Student: The target is a gibberellin regulated protein from Synechococcales: MNRLTLVLVLLAAGCLASGTARAQDYDMFPSKAAAEQRAKELKCSGVFAMGKDWMPCQNFEAYQKAVSKEK
The starting minibinder is: SNHGNLSEEDIVVIIAIKIMEIRIKILEKIIKELEKRLKELKKQGPKASQEQNEVSFIIYMLEQQVEVNEDSIQILQ

A model of the two together, with the target as the first chain:
Amino acid sequence: MNRLTLVLVLLAAGCLASGTARAQDYDMFPSKAAAEQRAKELKCSGVFAMGKDWMPCQNFEAYQKAVSKEK
Amino acid sequence: SNHGNLSEEDIVVIIAIKIMEIRIKILEKIIKELEKRLKELKKQGPKASQEQNEVSFIIYMLEQQVEVNEDSIQILQ
């Protein structure tokens, strides 16, 4: 790969595009029931709203801890 | 091809690394401000739970961007 091309790719990768994170990259579900099932797998309780979707666990902090323990 | 001490490509790489270092500094300042906001929101209790989750998500995403820039610098060095 050309060095200039590598620089452009790395600069582009470092841009702030995080506001468009895909639901598939995080445990985000269109239904509350799906998030509840994932919460059981993660051994946490509850679900919380994230935009129009649902995420497992009581809150984002609990979700992060549960995913960390799963690995 | 490169055959001197400091080629045009070497200069571009140096500039790119400086840009990434500036990005990291800016991201870390934003993260610090959001962490202060999150601490304030936690004092408000469950009433602010939606905003707490949204701010926590944003902090996590910014931390991922810091990591990407750090890794890119390592690749170019």

Tutor: Every structure and binding effect described here is a computational prediction, not a measurement.

Student: Do tyrosine in place of the binder's Asn53, glutamine in place of Glu54 and leucine in place of Phe57 damage the interface?

Tutor: Yes, predicted binding suffers. Asn53 touches target Phe48, Asn59 and Phe60, hydrogen-bonding to Phe60's backbone, while Phe57 meets target Tyr26, Met50 and Phe60. Disturbing these contacts may matter, but the variant has no reliable pose.

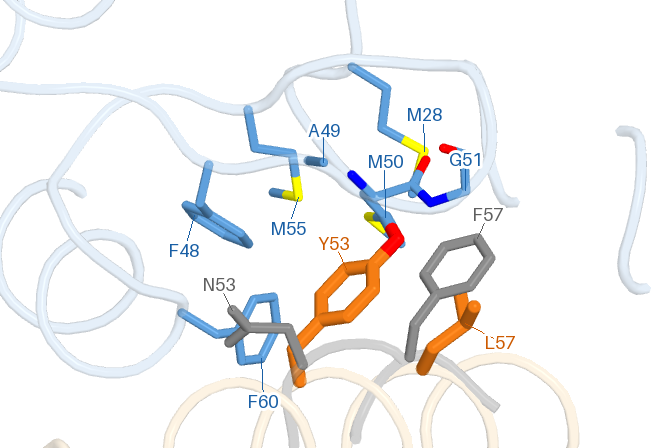
Tyrosine in place of Asn53 and leucine in place of Phe57 near target Phe48, Met50 and Phe60, with old side chains gray, new ones orange and target residues blue. Dashes in these pictures mark polar contacts in a single prediction; the text goes by what most predictions agree on, which may be fewer bonds.

Student: Do glutamate in place of Lys47, lysine in place of Glu63 and leucine in place of Gln77 improve or worsen binding?

Tutor: Neither; the prediction looks neutral. None of these positions steadily touches the target, before or after. The starting sequence remains the working design.

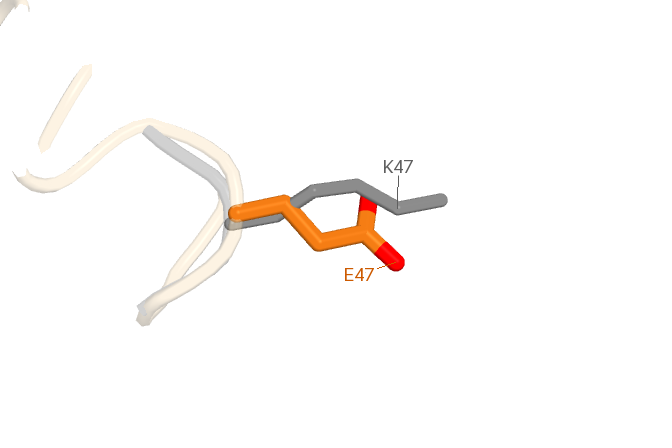
Glutamate in place of Lys47, with no target residue nearby.

Student: What's the verdict on tryptophan in place of Glu9, leucine in place of Met20 and phenylalanine in place of Asn53?

Tutor: Unfavorable: weaker predicted binding. Glu9 rests against target Leu4, Met20 against target Leu10 and Leu11, and Asn53 against target Phe60. With no dependable new pose, the blame cannot be divided.

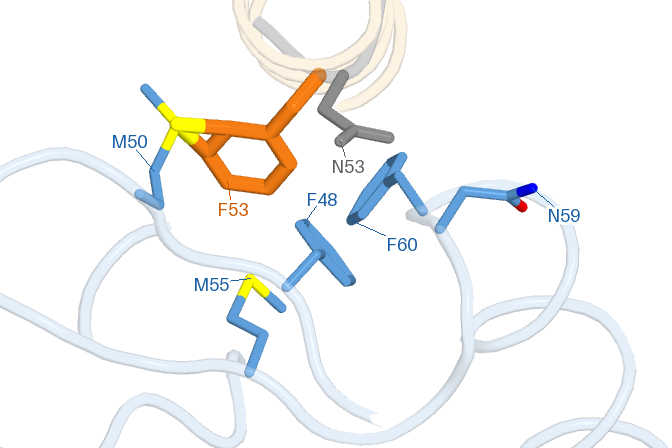
Phenylalanine in place of Asn53, near target Phe48, Asn59 and Phe60.

Student: Would phenylalanine in place of His3, aspartate in place of Ile30 and glutamine in place of Met61 leave binding unaffected?

Tutor: No, predicted binding rises. Position 61 trades target Ala21 for Tyr26, and binder Leu76 gains target Val7. Positions 3 and 30 make no lasting contact, though no mutation is isolated. All three enter the working design.

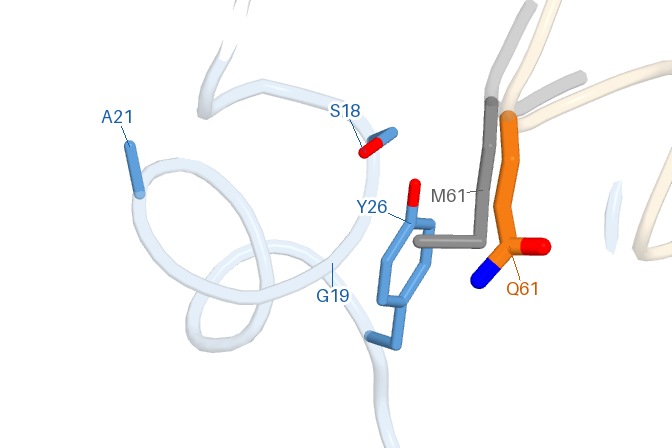
Glutamine in place of Met61, near target Ala21 and Tyr26.

Student: Does threonine in place of Tyr60 improve recognition?

Tutor: No, predicted recognition worsens sharply. The binder's ring lies against target Tyr26 and Phe60. Threonine is probably too short to span that aromatic pair, and no convincing pose emerges.

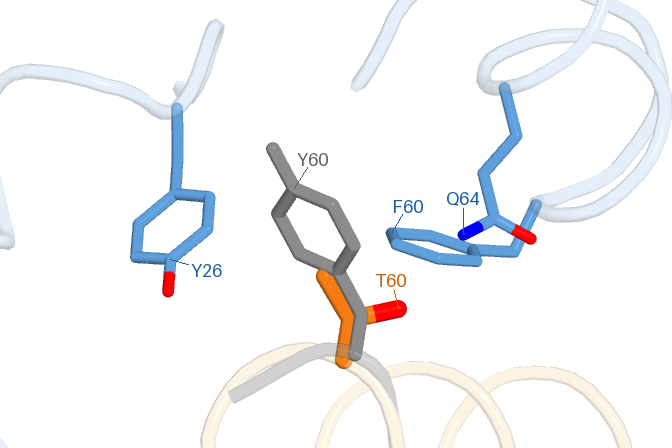
Threonine in place of Tyr60, overlaid on the earlier pose near target Tyr26 and Phe60.

Student: Does phenylalanine in place of Glu54 damage the interface?

Tutor: No, predicted binding benefits greatly. On the second helix, glutamate only grazes target Met50, whereas phenylalanine nestles among target Tyr26, Met28, Met50, Met55 and Phe60. That hydrophobic cluster presumably welcomes a ring over a charge. The pose shifts, and the binder's earlier acquisition, Asp30, now forms a salt bridge with target Arg22. Phe54 is kept.

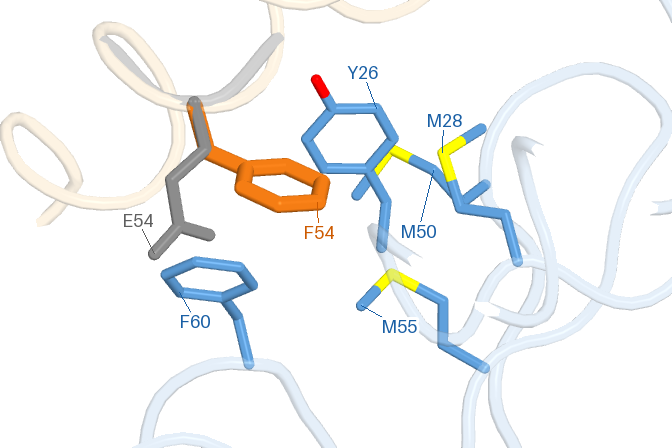
Phenylalanine in place of Glu54, in the new pose among target Tyr26, Met28, Met50, Met55 and Phe60.

Student: Does methionine in place of Arg23 improve or worsen binding?

Tutor: It worsens predicted binding greatly. From the first helix, arginine hydrogen-bonds to the backbone of target Leu11 and Gly14 and touches Cys15. Methionine's side chain cannot donate those bonds, which may explain its uncertain placement.

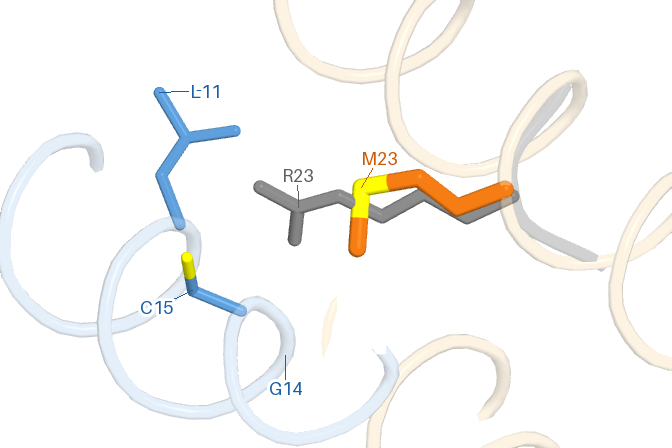
Methionine in place of Arg23, overlaid on the earlier pose near target Leu11, Gly14 and Cys15.

Student: What's the verdict on phenylalanine in place of Glu51?

Tutor: Unfavorable: much weaker predicted binding, with no trustworthy pose. Glutamate already fits against target Met50 and Phe60, so another ring may crowd that patch.

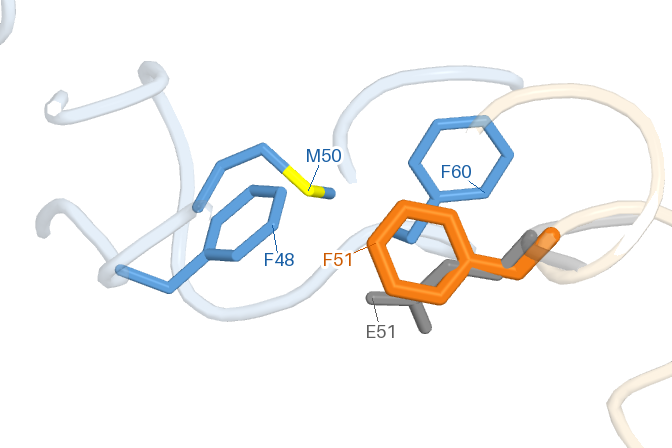
Phenylalanine in place of Glu51, overlaid on the earlier pose near target Met50 and Phe60.

Student: Would aspartate in place of Glu9, tyrosine in place of Asp10 and aspartate in place of Arg37 leave binding unaffected?

Tutor: No, predicted binding drops steeply, and the pose becomes uncertain. Glu9 and Asp10 both form salt bridges with target Arg3. Shortening one acid and removing the other may break that pairing, though Arg37, which brushes target Met50, changes too.

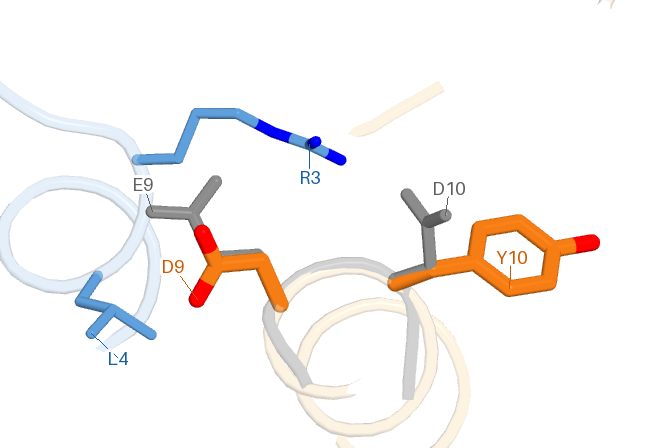
Aspartate in place of Glu9 and tyrosine in place of Asp10, overlaid near target Arg3 and Leu4.

Student: Do aspartate in place of Glu33, valine in place of Arg37 and tyrosine in place of Phe54 improve recognition?

Tutor: No, modelled recognition is far worse. In a shifted pose, Tyr54 merely skims target Met50, and positions 33 and 37 lose contact. The hydrophobic cluster may resist a hydroxyl, but this round doesn't isolate that.

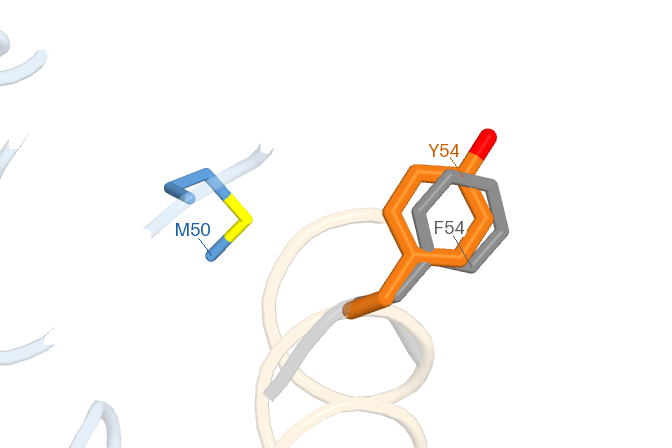
Tyrosine in place of Phe54, in the new pose near target Met50.

Student: Do arginine in place of Lys29, valine in place of Glu51 and alanine in place of Gln61 damage the interface?

Tutor: Yes, predicted binding suffers badly. Arginine retains a positive charge near target Lys52, and branched valine may fit target Met50 and Phe60 less well than glutamate. Without a reliable pose, the cause stays open.

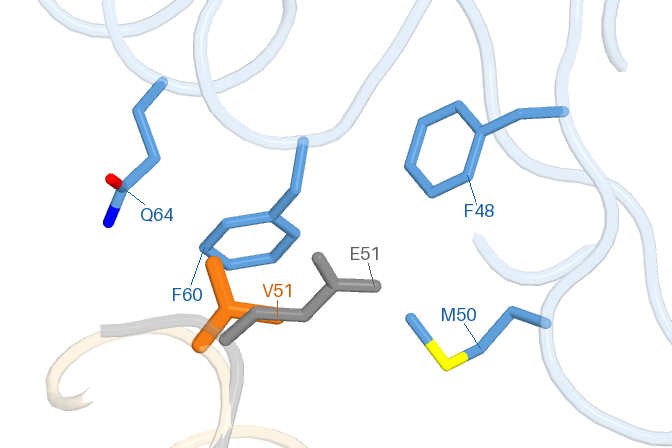
Valine in place of Glu51, overlaid near target Met50 and Phe60.

Student: Do alanine in place of Val12, isoleucine in place of Val13 and isoleucine in place of Leu76 improve or worsen binding?

Tutor: Neither; predicted binding holds. Position 12 loses packing against target Leu4 and Val7, while Ile13 leans on target Arg3 and Ile76 retains Val7. These nonpolar swaps seem to balance out, and none is kept.

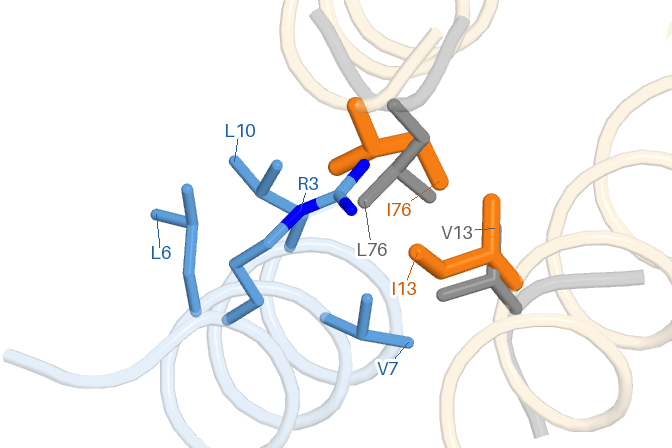
Isoleucine in place of both Leu76 and Val13, near target Arg3, Leu6, Val7 and Leu10.

Student: What's the verdict on methionine in place of Phe54?

Tutor: Unfavorable: far weaker predicted binding, without a settled pose. Hydrophobicity alone seems insufficient; the cluster around target Tyr26 and Phe60 probably needs the flat, rigid ring.

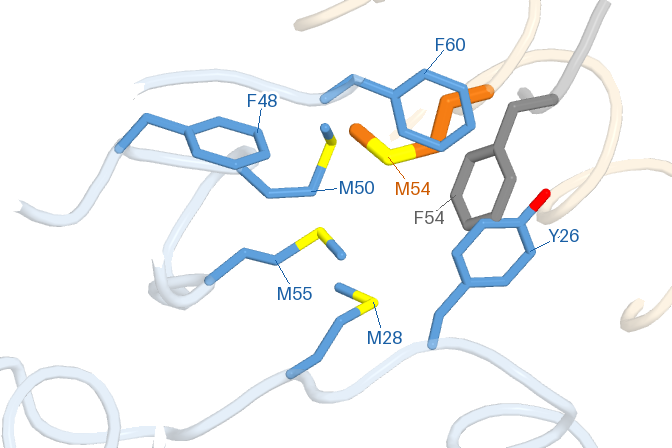
Methionine in place of Phe54, near target Tyr26, Met28, Met50, Met55 and Phe60.

Student: Would isoleucine in place of Gln50 and lysine in place of both Glu51 and Leu76 leave binding unaffected?

Tutor: No, expected binding falls sharply, and no clear pose remains. Leu76 contacts target Leu6, Val7 and Leu10, an unlikely home for a charge. Reversing Glu51's charge beside target Met50 and Phe60 could also contribute.

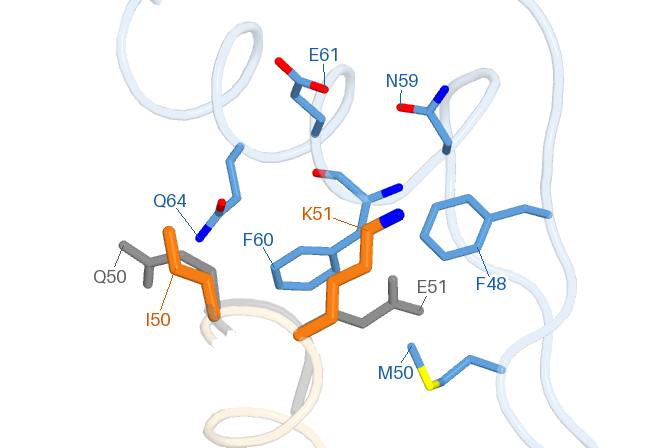
Lysine in place of Glu51 and isoleucine in place of Gln50, overlaid near target Met50, Phe60 and Gln64.

Student: Do serine in place of Glu33, phenylalanine in place of Leu34 and methionine in place of Gln65 improve recognition?

Tutor: No, predicted recognition worsens greatly. Position 34 leaves target Met50 and Gly51 for the area around Arg22, and position 65 loses its hydrogen bond to target Leu16's backbone. Binder Asp30's salt bridge also goes, and the new contacts apparently cannot compensate.

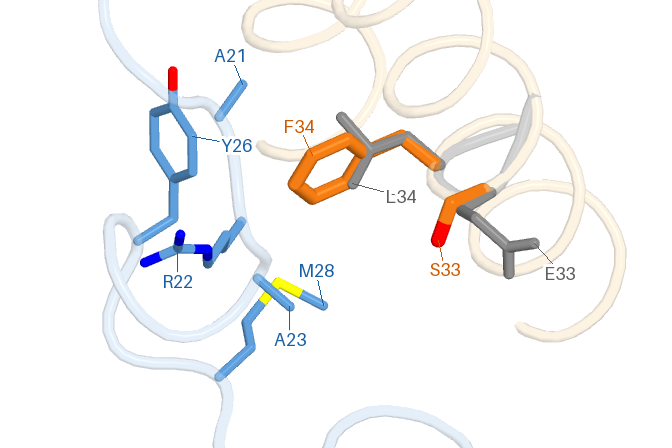
Phenylalanine in place of Leu34 and serine in place of Glu33, in the new pose near target Ala21, Arg22 and Tyr26.

Student: Do histidine in place of Asn5, asparagine in place of Leu62 and isoleucine in place of Val66 damage the interface?

Tutor: No, predicted binding benefits. Leu62 hardly reaches target Arg22, whereas asparagine hydrogen-bonds to it, and binder Ile26 and Asp30 gain contacts with target Lys52. Positions 5 and 66 make no steady contact, so Asn62 is a plausible but unproven cause. All three join the working design.

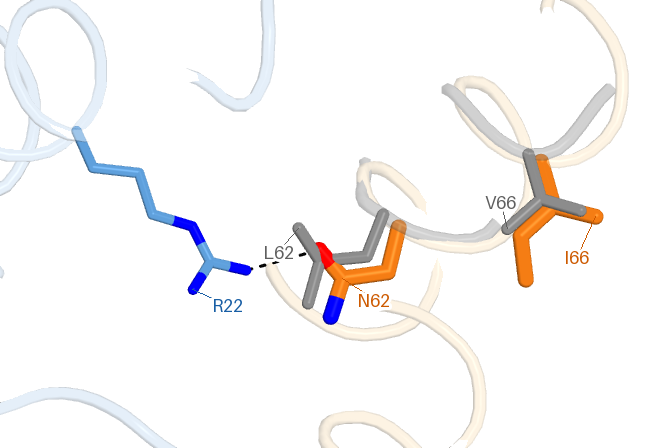
Asparagine in place of Leu62 and isoleucine in place of Val66, with target Arg22.

Student: Do isoleucine in place of Glu33 and glutamate in place of both Gln50 and Phe54 improve or worsen binding?

Tutor: They worsen predicted binding greatly. The pose shifts, position 54 only grazes target Met50, and positions 33 and 50 release target Gly51 and Gln64. Losing the ring is the likeliest cause, given earlier rounds.

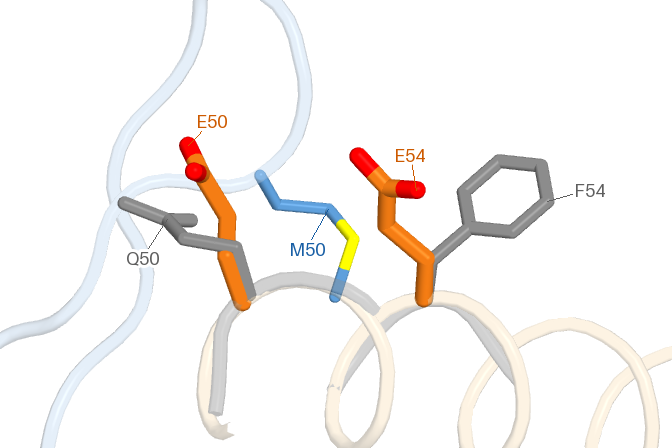
Glutamate in place of both Phe54 and Gln50, in the new pose near target Met50.

Student: Which design comes out best overall?

Tutor: The one carrying Phe3, His5, Asp30, Phe54, Gln61, Asn62 and Ile66, predicted to bind far better than the start, with a confidently modelled interface: SNFGHLSEEDIVVIIAIKIMEIRIKILEKDIKELEKRLKELKKQGPKASQEQNFVSFIIYQNEQQIEVNEDSIQILQ

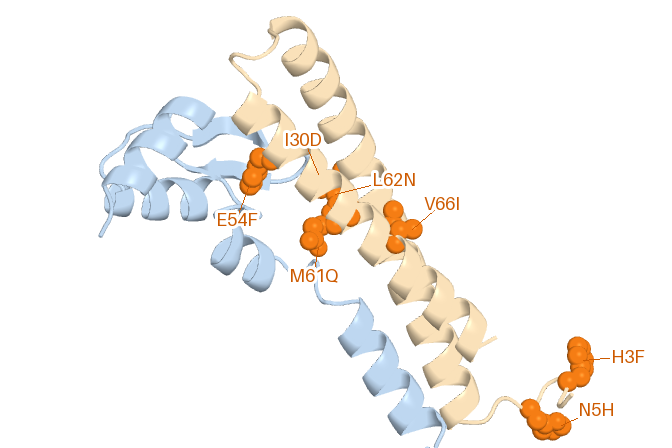
The final complex, with the target pale blue, the binder pale orange and side chains that differ from the start as orange spheres.

Student: What does this target want from a binder?

Tutor: The predictions most clearly favor phenylalanine at binder position 54, among target Tyr26, Met28, Met50, Met55 and Phe60, and arginine at 23, bonding to the target backbone. Nonpolar binder residues such as Ile19, Met20, Ile75 and Leu76 cover the target's leucine-rich helix. With less direct evidence, they favor acids at 9 and 10 near target Arg3, and Asp30 and Asn62 facing target Arg22.

They disfavor glutamate or methionine at 54, and possibly tyrosine, along with methionine at 23, threonine in place of Tyr60 and phenylalanine in place of Glu51. Every variant replacing Glu51 fares far worse, so the predictions favor leaving it alone.